Scientist: The starting design is a 66-residue minibinder against 5-carboxymethyl-2-hydroxymuconate isomerase from an Armatimonadota bacterium.

Target: MPHVVLEVTDNLPEAAEVGPLLAELAKAIGGIESVDPKAVKVYANVRQHWAMGQGASPGFCHLTICVLSGRPLELRRQMADRLYSVLRSHFSRSLASGLASSTLEVREMDAQTYRKG

Starting binder: GPSSEEEERVLREALLREAARILKKYPPDSQAAYQIRAMMRALRKGKADAAFGRRYLDFVLRKYPQ

A model of the two together, with the target as the first chain:
Amino acid sequence: MPHVVLEVTDNLPEAAEVGPLLAELAKAIGGIESVDPKAVKVYANVRQHWAMGQGASPGFCHLTICVLSGRPLELRRQMADRLYSVLRSHFSRSLASGLASSTLEVREMDAQTYRKG
Amino acid sequence: GPSSEEEERVLREALLREAARILKKYPPDSQAAYQIRAMMRALRKGKADAAFGRRYLDFVLRKYPQ
């Protein structure tokens, strides 16, 4: 049941090609142990309204990986590492140039309140 | 090859001159100026090519019109 959410500022040229990135992220998370590929959802918000703190890069890209609670930390680290590599590869030109920064977080969802159909 | 590298250099230099002209039209502490300077720095360091820098500059002009 992973939900993978990309947040990206619209000043990054690579944001024009999010479709291939989303497909690659879906493939990457779907290949990890205990993930049902048919339950994977990956989507993006290309933000039109944002501001950066003083001294920050002028843009950002951020992934949130939401998974049901109960997976061991080692597996959650594997998710983070694999998807972070995909994220950084896609935005590599903005990252190398200093025009963007990248972050990622794995968040656990409460199984008692999660519903699926 | 060598002519492709020379063409790229010419394009980067032209973009830097255009960016410098545009930069003067924004308040120095504006978001537009901040982003244009970041792009110019990337071009000067050879960390961005002209096509990449062009897309970035065009974005800034659309987002922060005069």
């Amino acid at each position: 049941m992973p939900h993978v959410v990309l947040e990206v500022t619209d000043n990054l040229p690579e944001a024009a090609e999010v479709g291939p990135l989303l497909a690659e992220l879906a493939k990457a998370i779907g290949g990890i142990e205990s993930v049902d590929p048919k339950a994977v959802k990956v989507y993006a918000n290309v933000r039109q309204h944002w501001a950066m703190g003083q001294g920050a890069s002028p843009g950002f890209c951020h992934l949130t990986i939401c998974v049901l609670s109960g997976r061991p930390l080692e597996l959650r680290r594997q998710m983070a590492d694999r998807l972070y590599s995909v994220l950084r590869s896609h935005f590599s030109r903005s990252l190398a140039s200093g025009l963007a920064s990248s972050t990622l977080e794995v968040r656990e969802m409460d199984a008692q309140t999660y519903r699926k159909g | 090859g060598p002519s492709s590298e020379e063409e790229e250099r010419v394009l980067r230099e032209a973009l830097l001159r255009e960016a410098a002209r545009i930069l003067k039209k924004y308040p120095p502490d504006s978001q537009a100026a901040y982003q244009i300077r970041a792009m110019m720095r990337a071009l000067r360091k050879g960390k961005a090519d002209a096509a990449f820098g062009r897309r970035y500059l065009d974005f800034v002009l659309r987002k922060y019109p005069q």

How does it sit?

Colleague: It binds in the model through its second and third helices and the loop between them. On helix 2, Tyr34 and Ala38 lie against target Pro58, Gln35 hydrogen-bonds to target Asn11, and Ala42 touches target Ser97. In the loop, Lys47 also touches Ser97, while Asp49 forms a salt bridge with target Arg93. On helix 3, Phe52, Arg55, Tyr56, Phe59 and Lys63 run along the target's stretch from Asp10 to Glu14, with Phe52 also reaching Arg93 and Ser94. All structures and outcomes here are computed, each effect being judged by a structure prediction model's interface score with no laboratory measurement.

Scientist: What does the binder mutation Lys47Ile do?

Colleague: The predicted effect is negative. The lysine touches target Ser97, but with isoleucine the model finds no reliable binding arrangement. A branched, hydrophobic side chain may suit this loop less than a flexible, charged one.

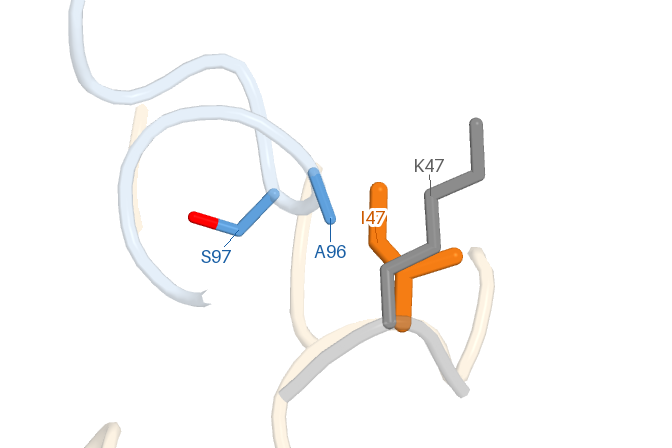
Lys47Ile near target Ala96 and Ser97, with the old side chain gray, the new one orange and target residues blue. Only one of the repeated predictions is pictured each time, with dashes for its possible hydrogen bonds; a bond that most other predictions lack is treated as absent in the text.

Scientist: What about Phe52Arg/Phe59Asn?

Colleague: That design comes out far behind in the prediction. In the parent sequence, Phe52 nestles among target Pro13, Glu14, Arg93 and Ser94, and Phe59 covers target Asp10 and Asn11. With both rings replaced by polar groups, the placement becomes uncertain. Lost packing is a likely cause, but the mutations' shares can't be separated.

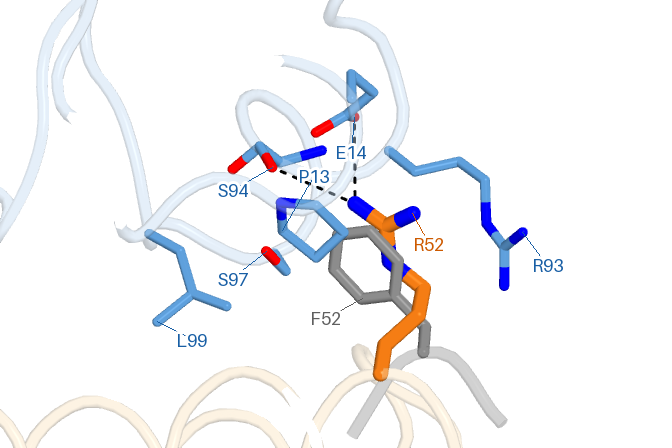
Phe52Arg among target Pro13, Glu14, Arg93 and Ser94.

Scientist: And Ala38Met, on helix 2?

Colleague: The score is essentially unchanged. Methionine rests against target Pro58, as alanine does. Binder Gln35 gains a hydrogen bond to that proline's backbone, while Lys47 leaves target Ser97. There seems to be room for a longer side chain, but little reward.

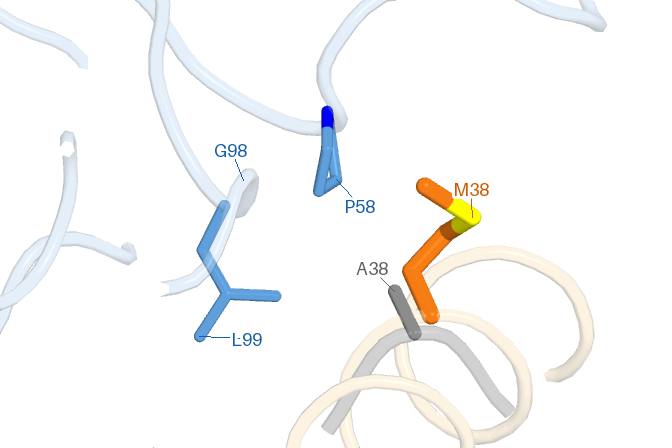
Ala38Met beside target Pro58, Gly98 and Leu99.

Scientist: How does Ala38Tyr/Phe52Tyr fare?

Colleague: It is inferior by the score, and the model can't place it with confidence. One tyrosine puts a rigid ring where alanine meets target Pro58, and the other adds a hydroxyl to the ring between target Pro13 and Arg93. Either could crowd its site.

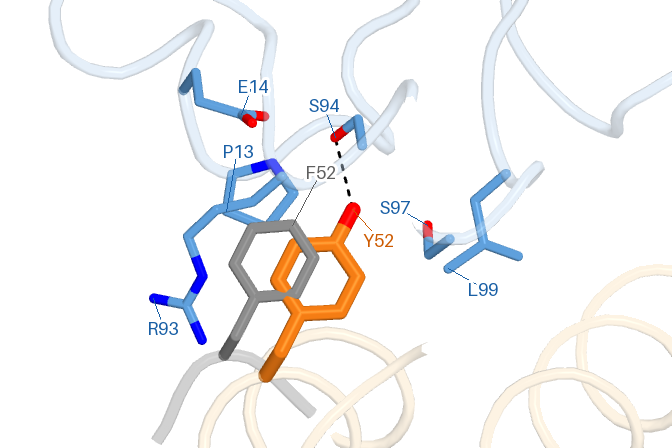
Phe52Tyr with target Pro13, Glu14, Arg93 and Ser94.

Scientist: And Ala42Tyr/Phe52Arg?

Colleague: It is expected to be a much weaker binder, with no dependable docking. Tyrosine adds bulk where alanine meets target Ser97, and arginine trades a ring for a positive charge near target Arg93. Both designs containing Arg52 suffer badly, which casts suspicion on it, though neither isolates it.

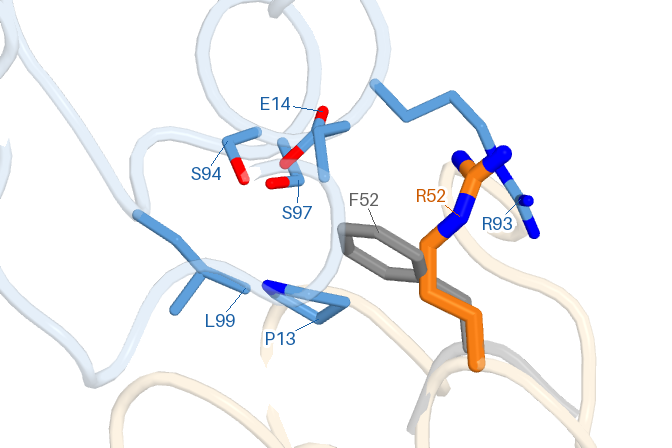
Phe52Arg, with the variant laid onto the earlier design's pose, near target Pro13, Glu14, Arg93 and Ser94.

Scientist: What happens with Ala38Met/Leu61Ala?

Colleague: It comes out level in the prediction. Met38 again touches target Pro58, and binder Gln35 again bonds to that backbone. Position 61, on helix 3, makes no lasting target contact as leucine or alanine. The starting design remains the parent sequence.

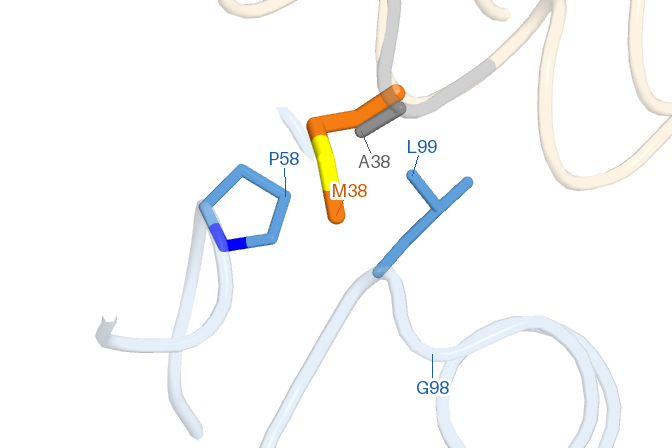
Ala38Met next to target Pro58, Gly98 and Leu99.

Scientist: What about Gln35Met/Arg55Trp?

Colleague: The predicted effect is strongly positive, and this becomes the parent sequence. Position 35 gives up its hydrogen bond to target Asn11, and methionine instead lies against Asn11 and Trp50. Arg55 touches target Pro13 and bonds to its backbone, whereas tryptophan spreads over Asn11, Leu12 and Pro13. Binder Phe52 also shifts from target Glu14 to Leu99. Covering this surface with nonpolar groups plausibly outweighs the lost hydrogen bonds, though neither mutation can be credited alone.

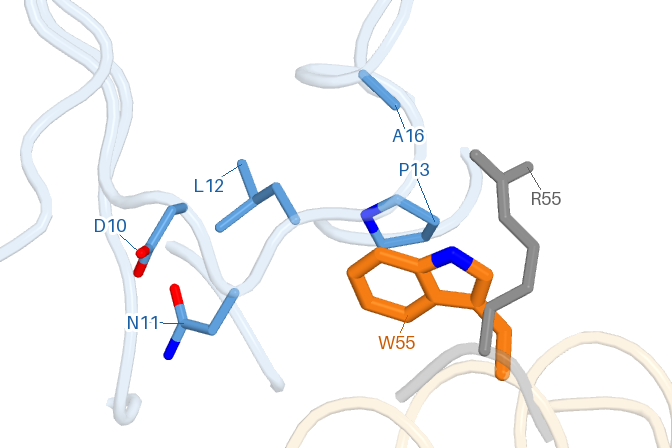
Arg55Trp alongside target Asn11, Leu12 and Pro13.

Scientist: On that background, what does Phe59Ile do?

Colleague: It is superior by the score and is carried forward too. Phenylalanine contacts target Asp10 and Asn11, while isoleucine contacts Asn11 and Pro13. Its binder neighbours adjust: Tyr56 regains a hydrogen bond to Asn11 and contact with Pro13, Phe52 returns from Leu99 to Glu14, and Trp55 keeps only Pro13. The smaller hydrophobic side chain may let helix 3 settle more snugly around the proline.

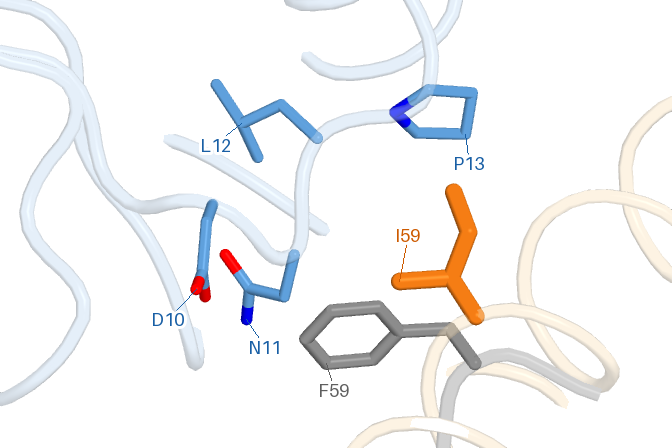
Phe59Ile beside target Asp10, Asn11, Leu12 and Pro13.

Scientist: And Ser3Pro?

Colleague: The predicted effect is neutral. This position is at the start of helix 1, where proline is often tolerated, and neither residue engages the target.

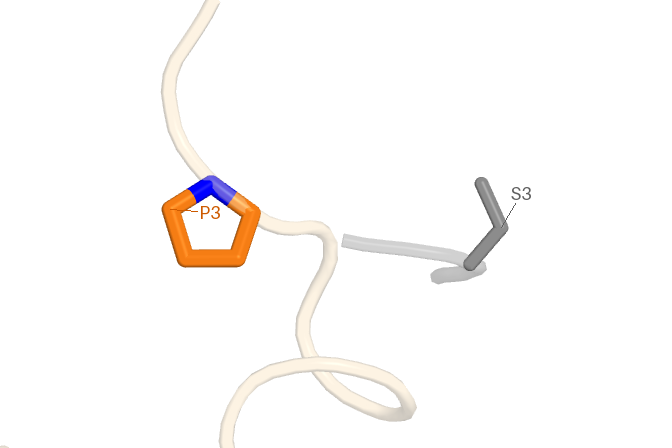
Ser3Pro, with the old binder laid onto the new pose and no target residue close enough to draw.

Scientist: How about Lys63Arg?

Colleague: The design comes out behind in the prediction. Arginine keeps the salt bridge to target Asp10 and the hydrogen bond to the backbone of target Gln48, but loses lysine's close packing against Asp10 and Trp50. Its broad, flat end may fit less well, so matching the charge appears insufficient.

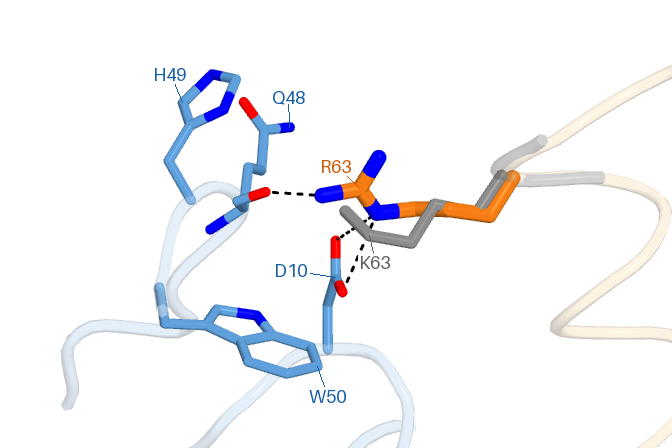
Lys63Arg near target Asp10, Gln48, His49 and Trp50.

Scientist: What does Ile22Val/Leu61Val give?

Colleague: The score hardly moves. These mutations trim side chains on helices 1 and 3, with no steady target contact before or after. Binder Gln31 picks up a hydrogen bond to the backbone of target Trp50, without evident benefit.

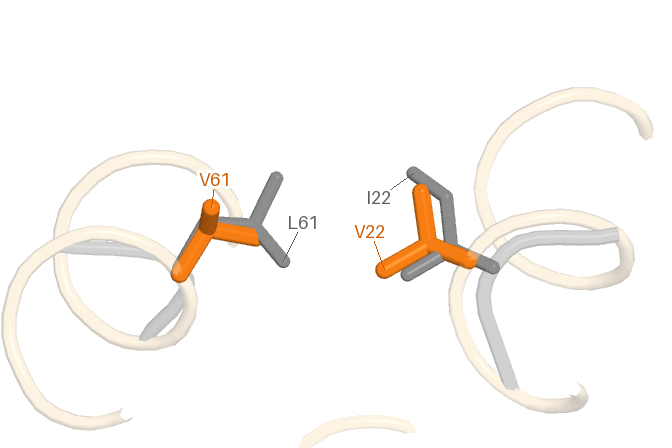
Ile22Val/Leu61Val, with no target residue close enough to draw.

Scientist: And Leu11Asn in the binder?

Colleague: It ties with the parent sequence in the prediction. This helix 1 position is off the interface, whether hydrophobic or polar.

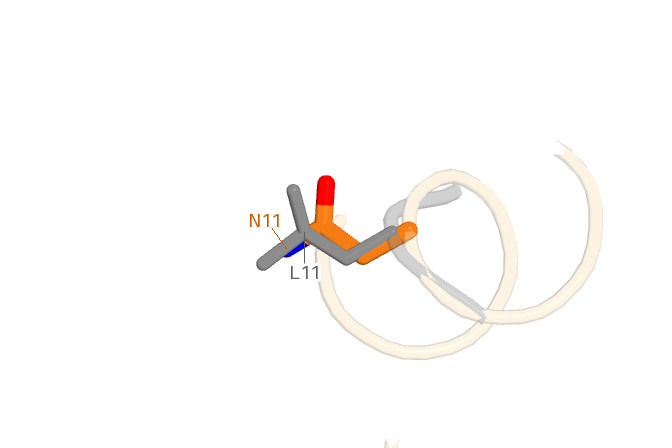
Leu11Asn, with no target residue near enough to show.

Scientist: What about Phe52Gln?

Colleague: Expect a much weaker binder. Glutamine touches target Arg93 and hydrogen-bonds to its backbone, but gives up the ring's contacts with Pro13, Glu14 and Ser94. Elsewhere, binder Met35 leaves target Asn11, Ala42 leaves Ser97, and Tyr56 leaves Pro13. Binder Gln31 and Tyr34 find new contacts at target Ala51, Met52 and Gln54. This suggests that the binder shifts without the ring to seat it.

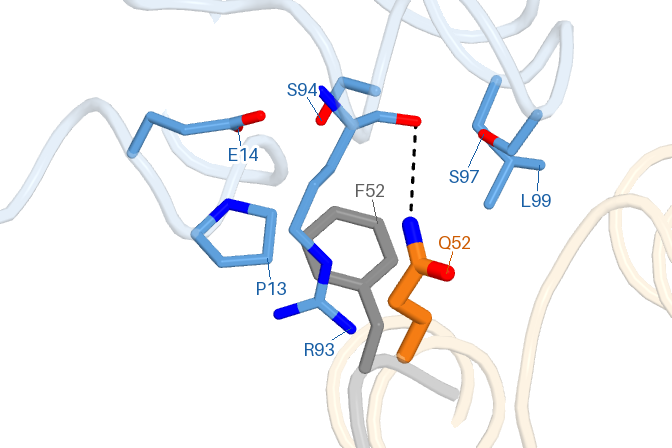
Phe52Gln amid target Pro13, Glu14, Arg93 and Ser94.

Scientist: And Arg9Glu/Asp58Asn?

Colleague: The predicted effect is negligible. A charge is reversed on helix 1 and another removed on helix 3, but neither position has a steady partner on the target.

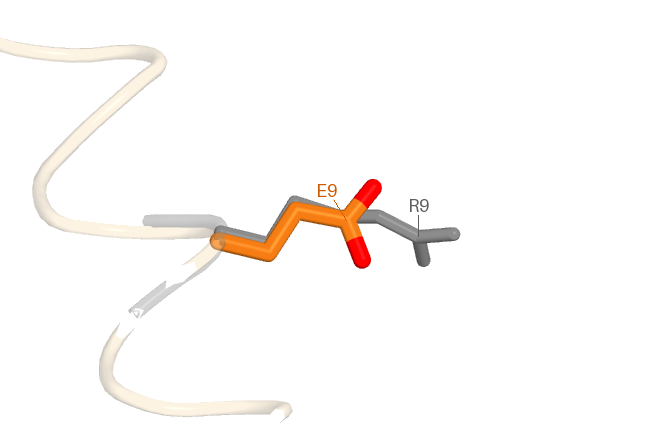
Arg9Glu, with no target residue within drawing range.

Scientist: What does Glu5Pro do?

Colleague: It is about even by the score. Proline can disturb a helix, but this one sits near the beginning of helix 1, and neither side chain holds onto the target.

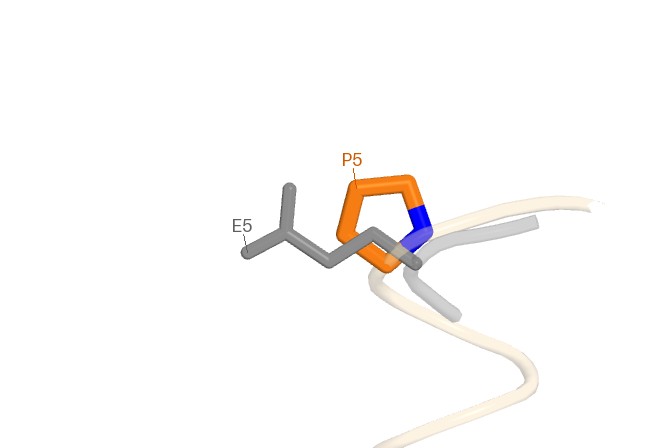
Glu5Pro, with no target residue close enough to appear.

Scientist: And Ser4Thr?

Colleague: Predicted binding stays about the same. The extra methyl group is on helix 1, and threonine, like serine, has no persistent target contact.

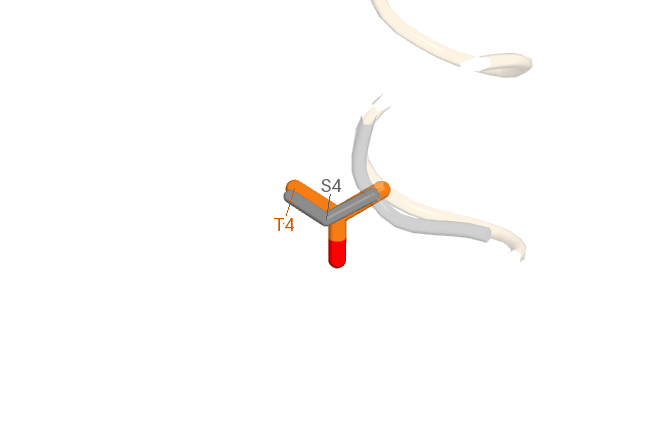
Ser4Thr, with no target residue near enough to draw.

Scientist: How does Phe52Leu fare?

Colleague: It falls far behind in the prediction. Leucine keeps target Pro13 and Arg93 and reaches Leu99, but loses Glu14 and Ser94. Since glutamine also does poorly, the site seems to need the size and flat shape of the ring, with hydrophobicity alone falling short.

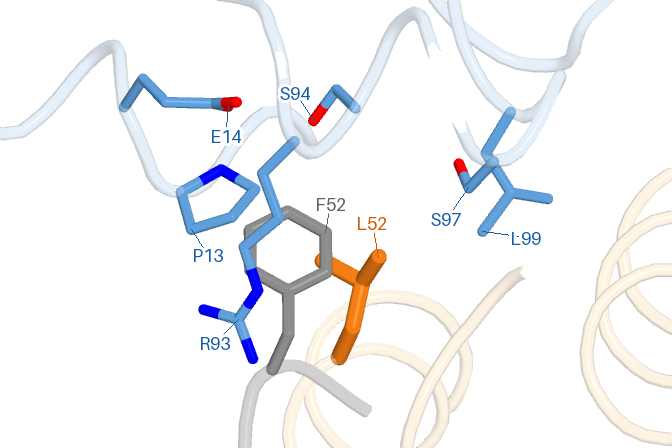
Phe52Leu surrounded by target Pro13, Glu14, Arg93, Ser94 and Leu99.

Scientist: Which design is best overall?

Colleague: The one carrying Gln35Met/Arg55Trp/Phe59Ile. It is far superior to the start by the score, and its predicted interface is confident.

Final binder: GPSSEEEERVLREALLREAARILKKYPPDSQAAYMIRAMMRALRKGKADAAFGRWYLDIVLRKYPQ

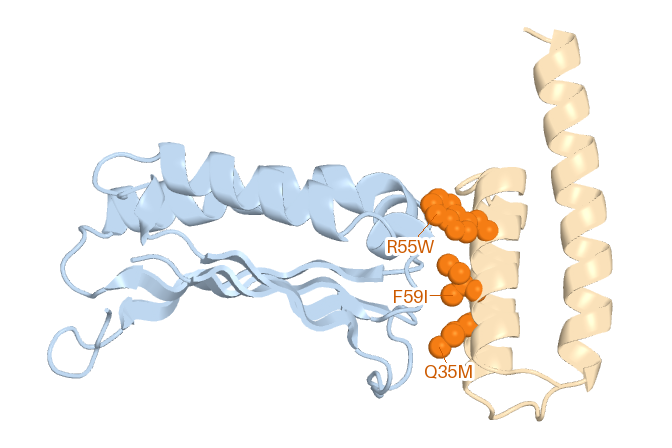
The final complex, with the target pale blue, the binder pale orange and the side chains that differ from the start as orange spheres.

Scientist: So what does this target want from a binder?

Colleague: The predictions favor close, largely nonpolar packing around target Asn11 and Pro13. That means phenylalanine at binder position 52, spanning Pro13 to Arg93, and compact isoleucine at 59. It also means the pair of Met35, against target Asn11 and Trp50, and Trp55, on Pro13. At the edge they favor Lys63, which combines a salt bridge to target Asp10 with packing against Trp50.

Binder Tyr56 and Tyr34 add hydrogen bonds to target Asn11 and the Ala56 backbone, and Asp49 pairs with target Arg93, though none of these is tested by mutation. Alanine suffices at 38, where methionine is also tolerated. The helix 1 mutations, and those at 58 and 61, make little predicted difference.

The predictions argue most strongly against replacing Phe52, and also against Arg63 and Ile47. Tyrosine at 38 or 42 and asparagine at 59 are doubtful, but appear only alongside a mutation at 52. Above all, they discourage trading a well-fitted hydrophobic side chain for a new hydrogen bond.